# Reading a nanobody interface with peptide methionine sulfoxide reductase

The starting design is a 119-residue nanobody (VHH) that sits with all three CDRs, and a little of its framework, against a peptide methionine sulfoxide reductase from Alphaproteobacteria. The target sequence may be just one domain of that protein.

Target: MQAFLDRFLALPAGYSEGQYGGRRYGVSVSSSADGRRRKLYAEELGGKDHVSLNLYFLASGKPLLKPCETPQARVIDFVMGFKPAP

Starting nanobody: QLQLVESGGGLVQPGGSLRLSCEASGSTSGIVYTAWYRQAPGKQRELVAWITTGGNTDYADSVKGRFTISRDNAKNTVYLQMNSLRPEDTAIYYCAALTLSRGILYTHWGKGTPVTVSS

Co-folded model of the target and the binder:
Amino acid sequence: MQAFLDRFLALPAGYSEGQYGGRRYGVSVSSSADGRRRKLYAEELGGKDHVSLNLYFLASGKPLLKPCETPQARVIDFVMGFKPAP
Amino acid sequence: QLQLVESGGGLVQPGGSLRLSCEASGSTSGIVYTAWYRQAPGKQRELVAWITTGGNTDYADSVKGRFTISRDNAKNTVYLQMNSLRPEDTAIYYCAALTLSRGILYTHWGKGTPVTVSS
């Protein structure tokens, strides 16, 4: 399984906090009832940065990444680099 | 089509160093990150290190401080510098890339390069 998917799917549902690039972020994760869509929204605490994305699993099983405002490469970078607080 | 070719593996004594290379060719514009995995005999393939197009990197705890991942964009090549090698680093090392095409994530694997650390 790809490291991006492993890290994204391992994030706890609901609200949590952590760090990315030495800055603090609040992260909200939700899933659709059928598990085929997973949504992430992150805000920098005390700053202006934010990250948003949707991940869909197609009928074929392939993941489809749909960021809202954030460029696709940047959402990958965030998920790979985000370190959840204990 | 994207192709990944690993090189630089071989036999080395404990405490030695190797530099692995992963050269990407073909449709490289969609790559969003490249990673090194390894698989020792009888074990599951494990993530070793990764680098994103934005330059973020991280490492498995077992290699942190000894291995360094880097990228040369002009050559479409990602390197894994492996220092202070130990017998437990013995494995086949695989380069993998995650690509985006029309929003869909694809995983591409190289064929692997063997690394043996033995006295």

Numbering runs sequentially along each chain and follows no antibody scheme. All structures and effects on binding here come from computer predictions, and none has been measured.

In CDR1, Val32 and Tyr33 rest on the target's helical Ile76, and Tyr33 also reaches the target's Gln2, Ala3, Phe4 and Met80. Framework residues Tyr37 and Leu47 meet target Ala3. In CDR2, Trp50 lies over target Met80 and Gly81, Thr52 and Asn56 hydrogen bond to target Asp77, and Asp58 forms a salt bridge with target Lys83. CDR3 runs along a target strand, pairing backbone to backbone with its Pro63 and Leu65.

Each step makes one edit to the template, meaning the best design so far, and is compared with it.

## CDR2 and the helix around target Asp77

Step 1 is G54K. Judged against the template, this variant's predicted hold on the target is looser. The binder's Gly54 only grazes target Asp77, and the lysine variant has no reliably modelled placement, so contacts cannot explain the loss. A positive charge near an aspartate sounds attractive, but proximity alone does not ensure a useful interaction. The template is unchanged.

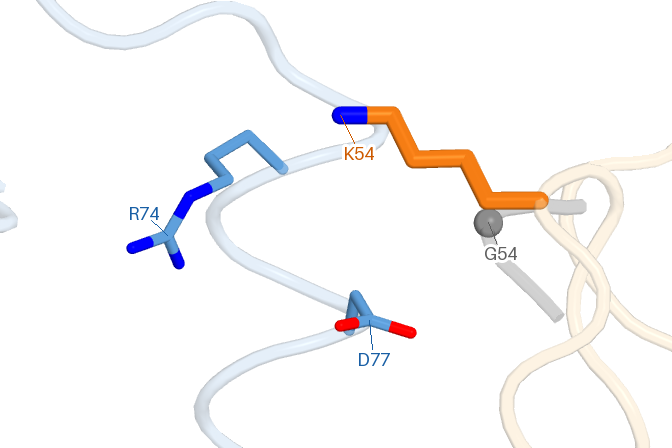
G54K near target Arg74 and Asp77, with the old side chain in gray, the new one in orange and target residues in blue. The close-ups each come from a single predicted structure, whose polar contacts are dashed; the text goes by what most predictions agree on, which may be fewer bonds.

Step 2, T52K, is worth a look because it is predicted to impair binding. The binder's Thr52 hydrogen bonds to target Asp77 and sits against both that residue and Met80. With lysine, the complex is too uncertain to read. A reasonable inference is that a short hydroxyl-bearing side chain fits here in a way that a long, flexible one cannot, even with a complementary charge. Thr52 stays.

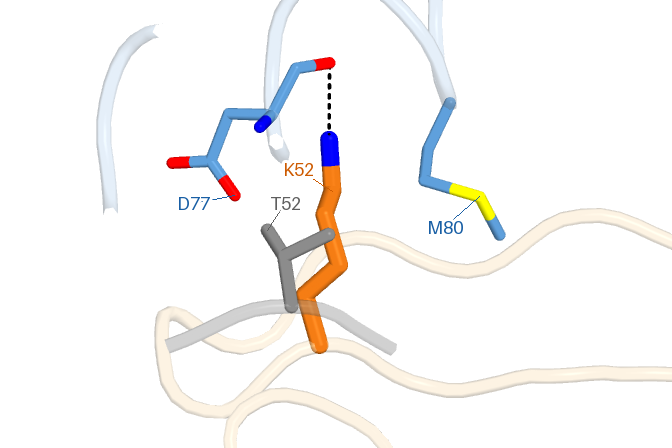
T52K with target Asp77 and Met80.

Step 3 is W50Y, which is predicted to bind better than the template. The binder's Trp50 covers target Met80 and Gly81. Tyrosine keeps the Met80 contact, adds a hydrogen bond to that residue's backbone, and both leans on and hydrogen bonds to target Arg7. It seems to preserve an aromatic face while putting a hydroxyl within reach of polar partners.

Elsewhere, binder Asn56 picks up target Gly81, while binder Asp58 loses its salt bridge to target Lys83 and binder Leu98 leaves target Phe4. W50Y is carried forward.

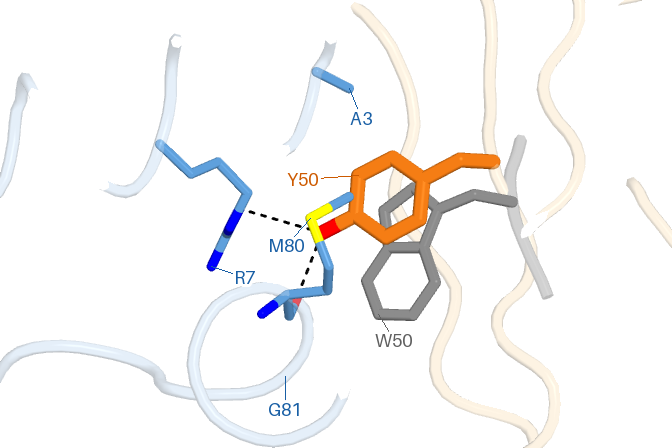
W50Y among target Ala3, Arg7, Met80 and Gly81.

## CDR1 and CDR3 around target Ile76

Step 4 is Y33W, and the prediction amounts to a large setback. In the template, binder Tyr33 nestles among target Ala3, Phe4, Ile76 and Met80, and hydrogen bonds to the backbone of Ala3 and Phe4. It thus bridges two helical segments. The tryptophan variant gives no trustworthy arrangement to inspect, though its larger ring system may simply not fit that space. Tyr33 stays.

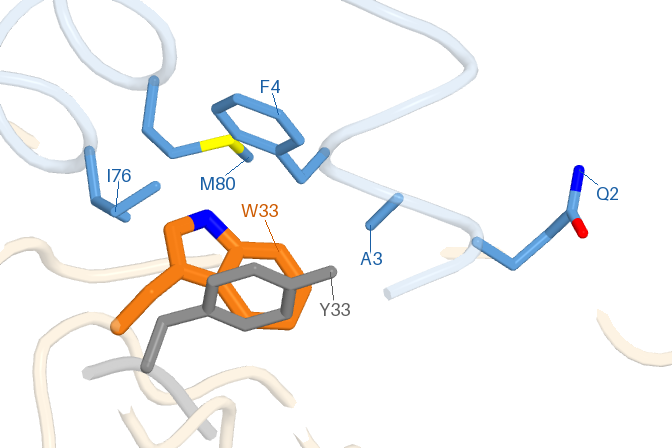
Y33W with target Gln2, Ala3, Phe4, Ile76 and Met80.

Step 5 is R102V, whose computed hold is neither firmer nor looser than the template's. The binder's Arg102 only brushes target Leu64, and valine does the same. There appears to be little interaction to lose, and the edit is not kept.

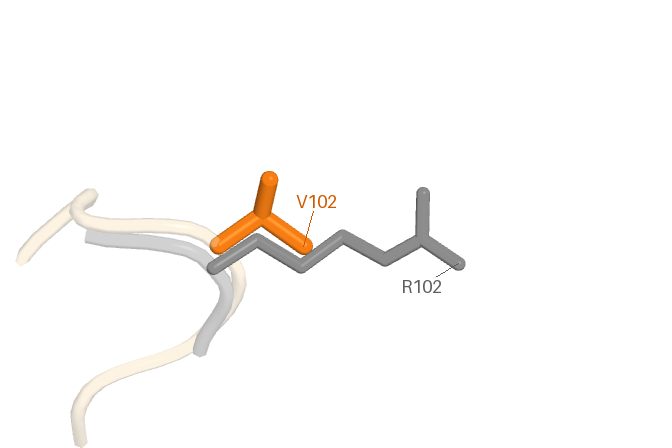
R102V, with no target residue close enough to be drawn.

Step 6, L100V, deserves attention because it greatly improves predicted binding. Leucine and valine at binder position 100 both touch target Gln72 and Ile76, so the partners alone don't explain the size of the gain. The shorter, beta-branched valine may let CDR3 settle more comfortably against the helix. Nearby contacts do shift, with binder Leu105 gaining target Gln2 and Leu5 and giving up its packing against Pro63. L100V joins W50Y in the template.

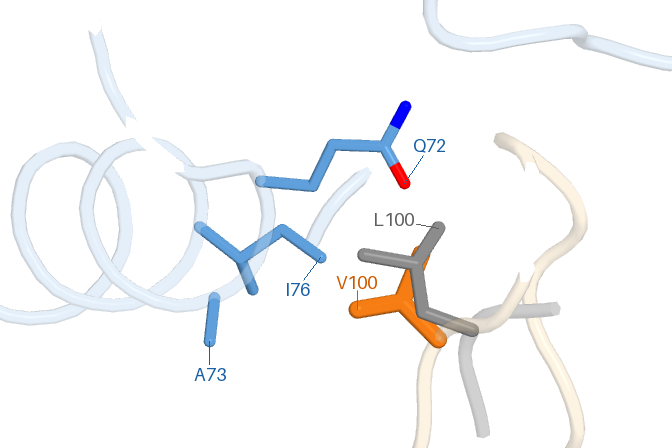
L100V beside target Gln72, Ala73 and Ile76.

## The binder residues flanking target Met80

Step 7 is T52I, which is expected to bind far worse than the template. Here binder Thr52 hydrogen bonds to target Asp77 and touches Met80, whereas isoleucine merely presses against Asp77. Both side chains are beta-branched, but isoleucine is bulkier and offers the carboxylate only hydrocarbon. Together with T52K, this suggests that the small polar side chain matters.

CDR3 gains contacts with target Lys62 and Pro63, but the binder's Tyr33, Asn56 and Val100 lose their packing against target Ala3, Gly81 and Ile76, respectively. Thr52 is retained.

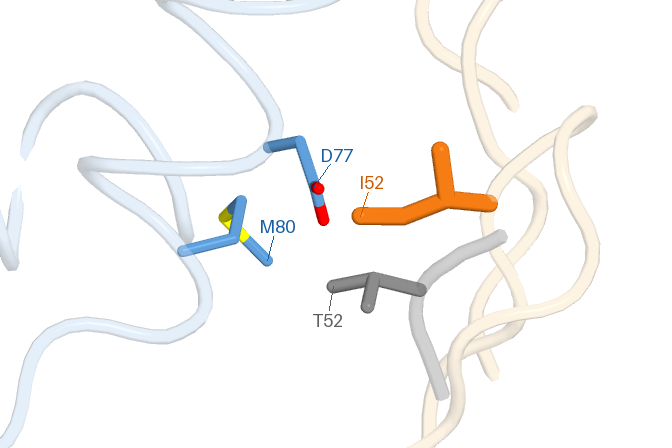
T52I with target Asp77 and Met80.

Step 8 is Y33M, in short a major predicted setback. Binder Tyr33 spans target Ala3, Phe4, Ile76 and Met80 and bonds to the Phe4 backbone, while methionine keeps only Met80. The binder's Gly54 and Asn56 gain hydrogen bonds, but its Tyr50, Leu98 and Val100 each lose packing. Since tryptophan also fares badly, the site probably depends on tyrosine's particular shape and hydroxyl more than on hydrophobic bulk. The edit is dropped.

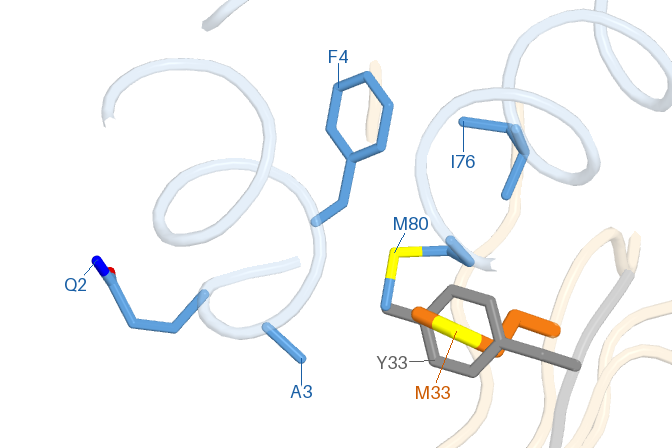
Y33M among target Gln2, Ala3, Phe4, Ile76 and Met80.

## The turns of CDR3 and CDR2

Step 9 is R102L. Set against the template, its modelled grip is about the same. Arginine and leucine at this binder position both skim target Leu64 and Gln72, so the added hydrophobic surface apparently finds nothing to bury itself against. Arg102 stays.

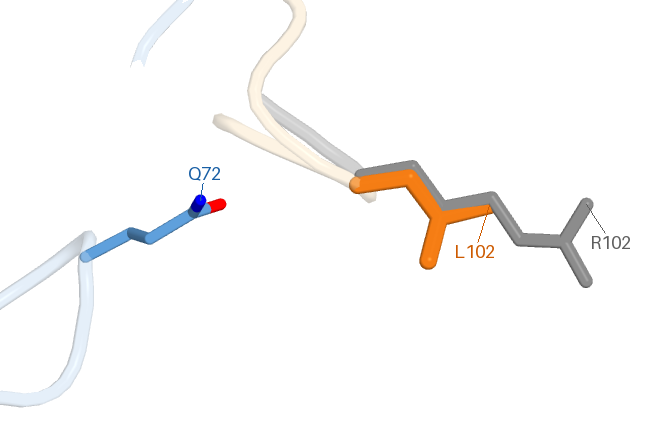
R102L near target Gln72.

Step 10, G54K on the current template, merits a look because it improves predicted binding. Where binder Gly54 hardly reaches target Asp77, lysine now lies against it. The opposite charges may help, although no salt bridge is modelled.

The same edit ranks worse in step 1, before W50Y and L100V are present. Those edits may seat the binder so that lysine can be accommodated, but nothing here separates their roles. An edit's value can evidently depend on the rest of the design. G54K is carried forward.

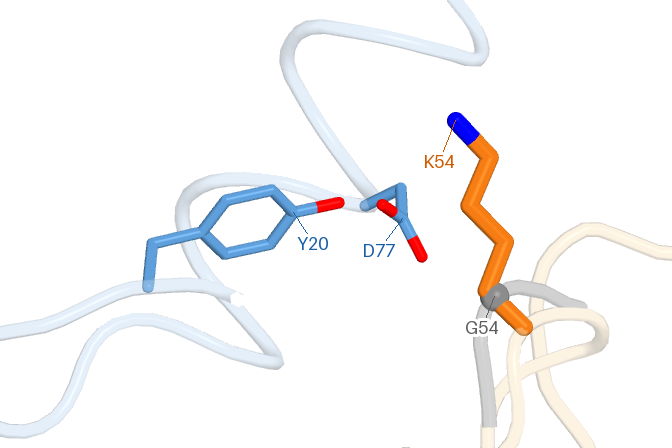
G54K with target Tyr20 and Asp77.

## CDR3 along the target strand

Step 11 is L105D, and relative to the template it is predicted to bind much worse. Binder Leu105 rests on the hydrophobic target residues Phe4 and Ile76. Aspartate instead touches target Met1 and hydrogen bonds to Gln72. Binder Tyr33 also loses its packing against target Phe4, binder Val100 leaves target Ile76, and the backbone bond from binder Gly103 to target Leu65 disappears. Burying a carboxylate on a nonpolar patch is costly, which likely explains the rearrangement. Leu105 stays.

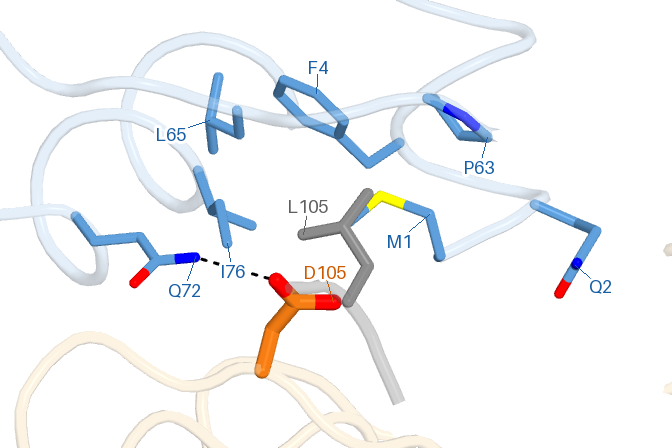
L105D with nearby target residues including Met1, Phe4, Gln72 and Ile76.

Step 12 is I104E, which comes out as a neutral change in predicted binding. Binder Ile104 lies against target Lys62, and glutamate keeps that contact while adding a salt bridge. The new ion pair may only repay the cost of taking water away from the charges and restraining two flexible side chains. The template keeps Ile104.

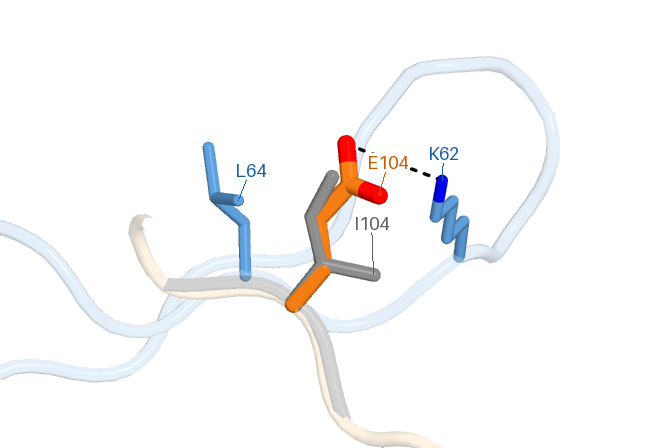
I104E beside target Lys62 and Leu64.

Step 13 is R102G, with a predicted hold no tighter or weaker than the template's. Glycine, like the binder's arginine, makes only glancing contact with target Leu64 and Gln72. Removing the side chain altogether has no clear cost, which suggests it contributes little to the interface. The edit is not adopted.

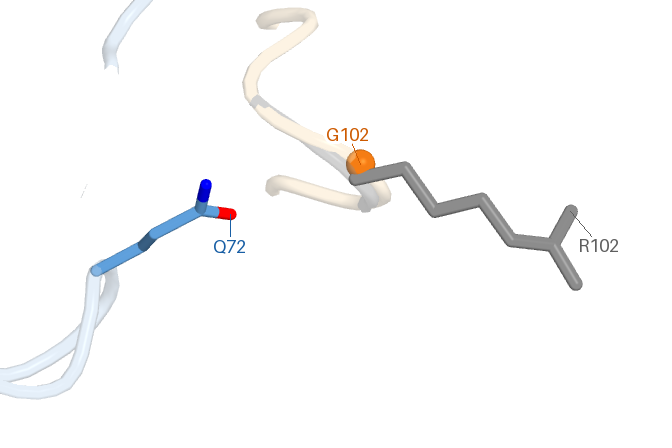
R102G near target Gln72.

Step 14, R102N, is informative because it doesn't move predicted binding. Asparagine could in principle hydrogen bond to a glutamine, but like binder Arg102 it stays at the fringe of target Gln72 and Leu64. The template is unchanged.

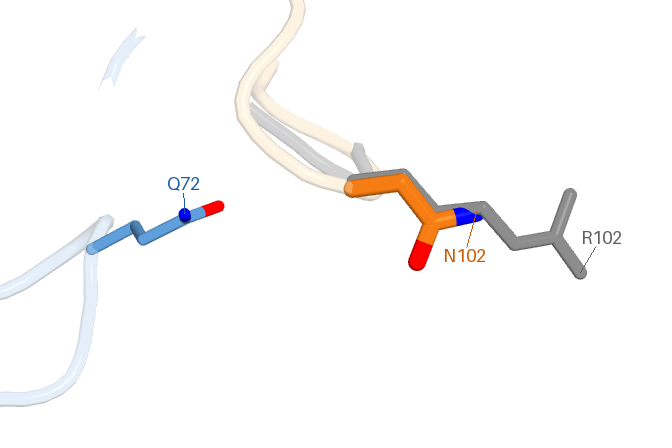
R102N alongside target Gln72.

## CDR2 and CDR3 across the helical face

Step 15 is Y50R, expected to bind far worse than the template. Binder Tyr50 packs against target Arg7 and Met80, with hydrogen bonds to the former and to the backbone of the latter. No dependable complex emerges for the arginine variant. Plausibly, it suffers both from losing the ring that tyrosine and tryptophan provide and from bringing a positive charge next to target Arg7. Tyr50 stays.

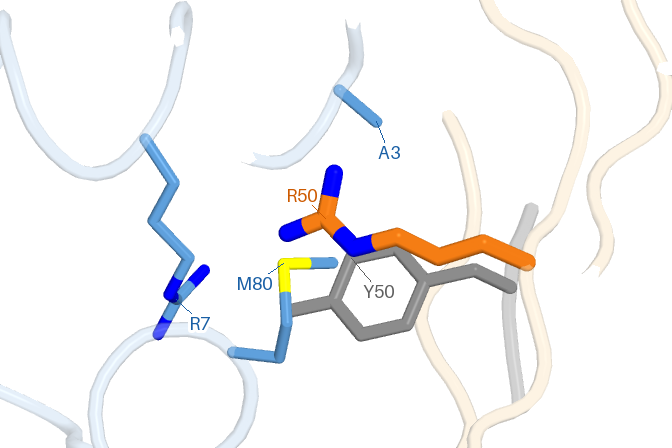
Y50R with target Ala3, Arg7 and Met80.

Step 16 is V100A, and the computed verdict is a setback. In this template, binder Val100 touches target Gln72, Ala73 and Ile76. Alanine keeps only Gln72, to which its backbone now hydrogen bonds. Target Asp77 meanwhile gains packing from binder Thr52 and loses it from binder Val32. With leucine also ranking below valine, the likely lesson is a preferred size, enough to reach the helix without crowding it. Val100 is retained.

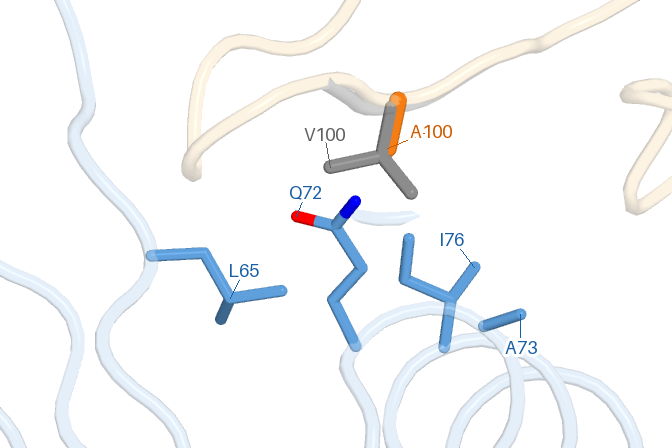
V100A among target Leu65, Gln72, Ala73 and Ile76.

Step 17 is R102F. Compared with the template, its predicted hold is essentially unchanged. Even a large aromatic ring at this binder position scarcely meets target Leu64 and Gln72, just as with arginine. Arg102 remains.

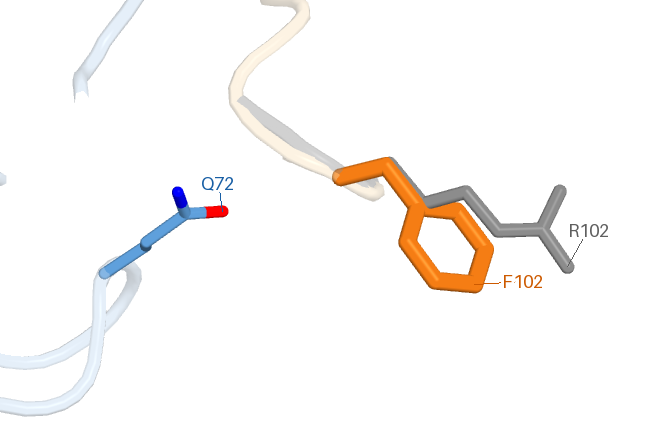
R102F near target Gln72.

Step 18, L105Y, is worth examining because it severely impairs predicted binding. Binder Leu105 contacts target Phe4 and Ile76. Tyrosine keeps Ile76 but loses Phe4, reaching target Met1 and Leu65 and hydrogen bonding to the Leu65 backbone. Binder Tyr50 also loses its packing against target Arg7, as does binder Val100 against target Ala73. Both replacements tried at position 105 give up Phe4, so leucine's fit there seems worth more than a new hydrogen bond. Leu105 stays.

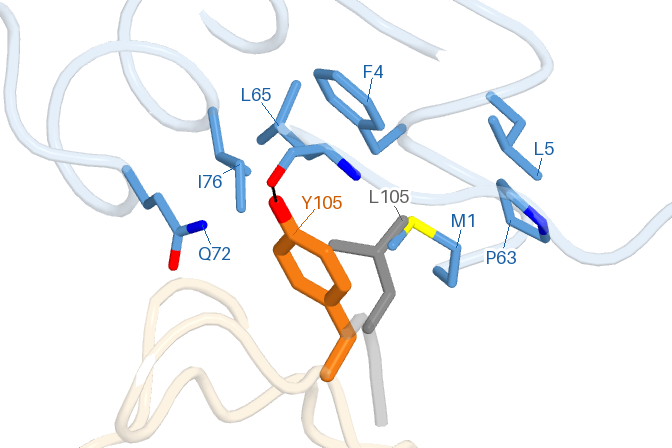
L105Y with nearby target residues including Met1, Phe4, Leu65 and Ile76.

## The interface as a whole

The best design overall carries W50Y, G54K and L100V. It is predicted to bind far better than the start, and its interface is modelled with confidence.

Final nanobody: QLQLVESGGGLVQPGGSLRLSCEASGSTSGIVYTAWYRQAPGKQRELVAYITTKGNTDYADSVKGRFTISRDNAKNTVYLQMNSLRPEDTAIYYCAALTVSRGILYTHWGKGTPVTVSS

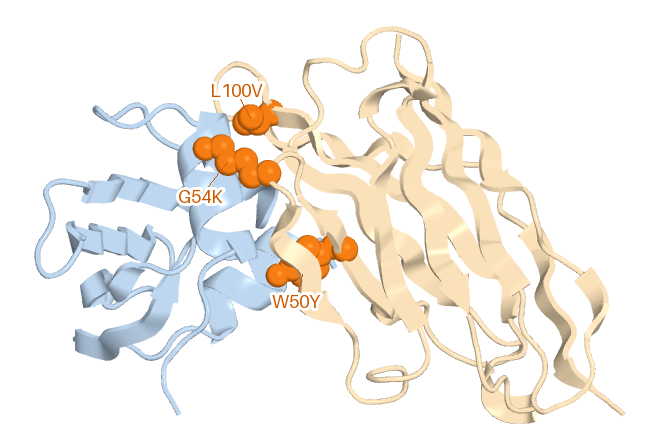
The whole final complex, with the target in pale blue, the binder in pale orange and the side chains that differ from the start as orange spheres.

The predictions favor a binder that covers the target's hydrophobic patch of Phe4, Ile76 and Met80 with closely fitted side chains. On the binder, that means tyrosine at 33 to bridge the helices and bond to the target backbone, a compact valine at 100, and leucine at 105. At the polar border, they favor binder Tyr50 against target Arg7 and Met80, and the small hydroxyl-bearing Thr52 against target Asp77. Lysine at binder position 54 is favored only in the template that already has Tyr50 and Val100.

The changes to avoid on the binder, by these predictions, are tryptophan or methionine at 33, arginine at 50, a longer or nonpolar side chain at 52, a move up or down in size from valine at 100, and aspartate or tyrosine at 105. Binder position 102 tolerates everything tried and 104 accepts glutamate, but neither gains predicted affinity. Above all, the predictions favor keeping the hydrophobic patch snugly covered over trading that fit for extra polar contacts.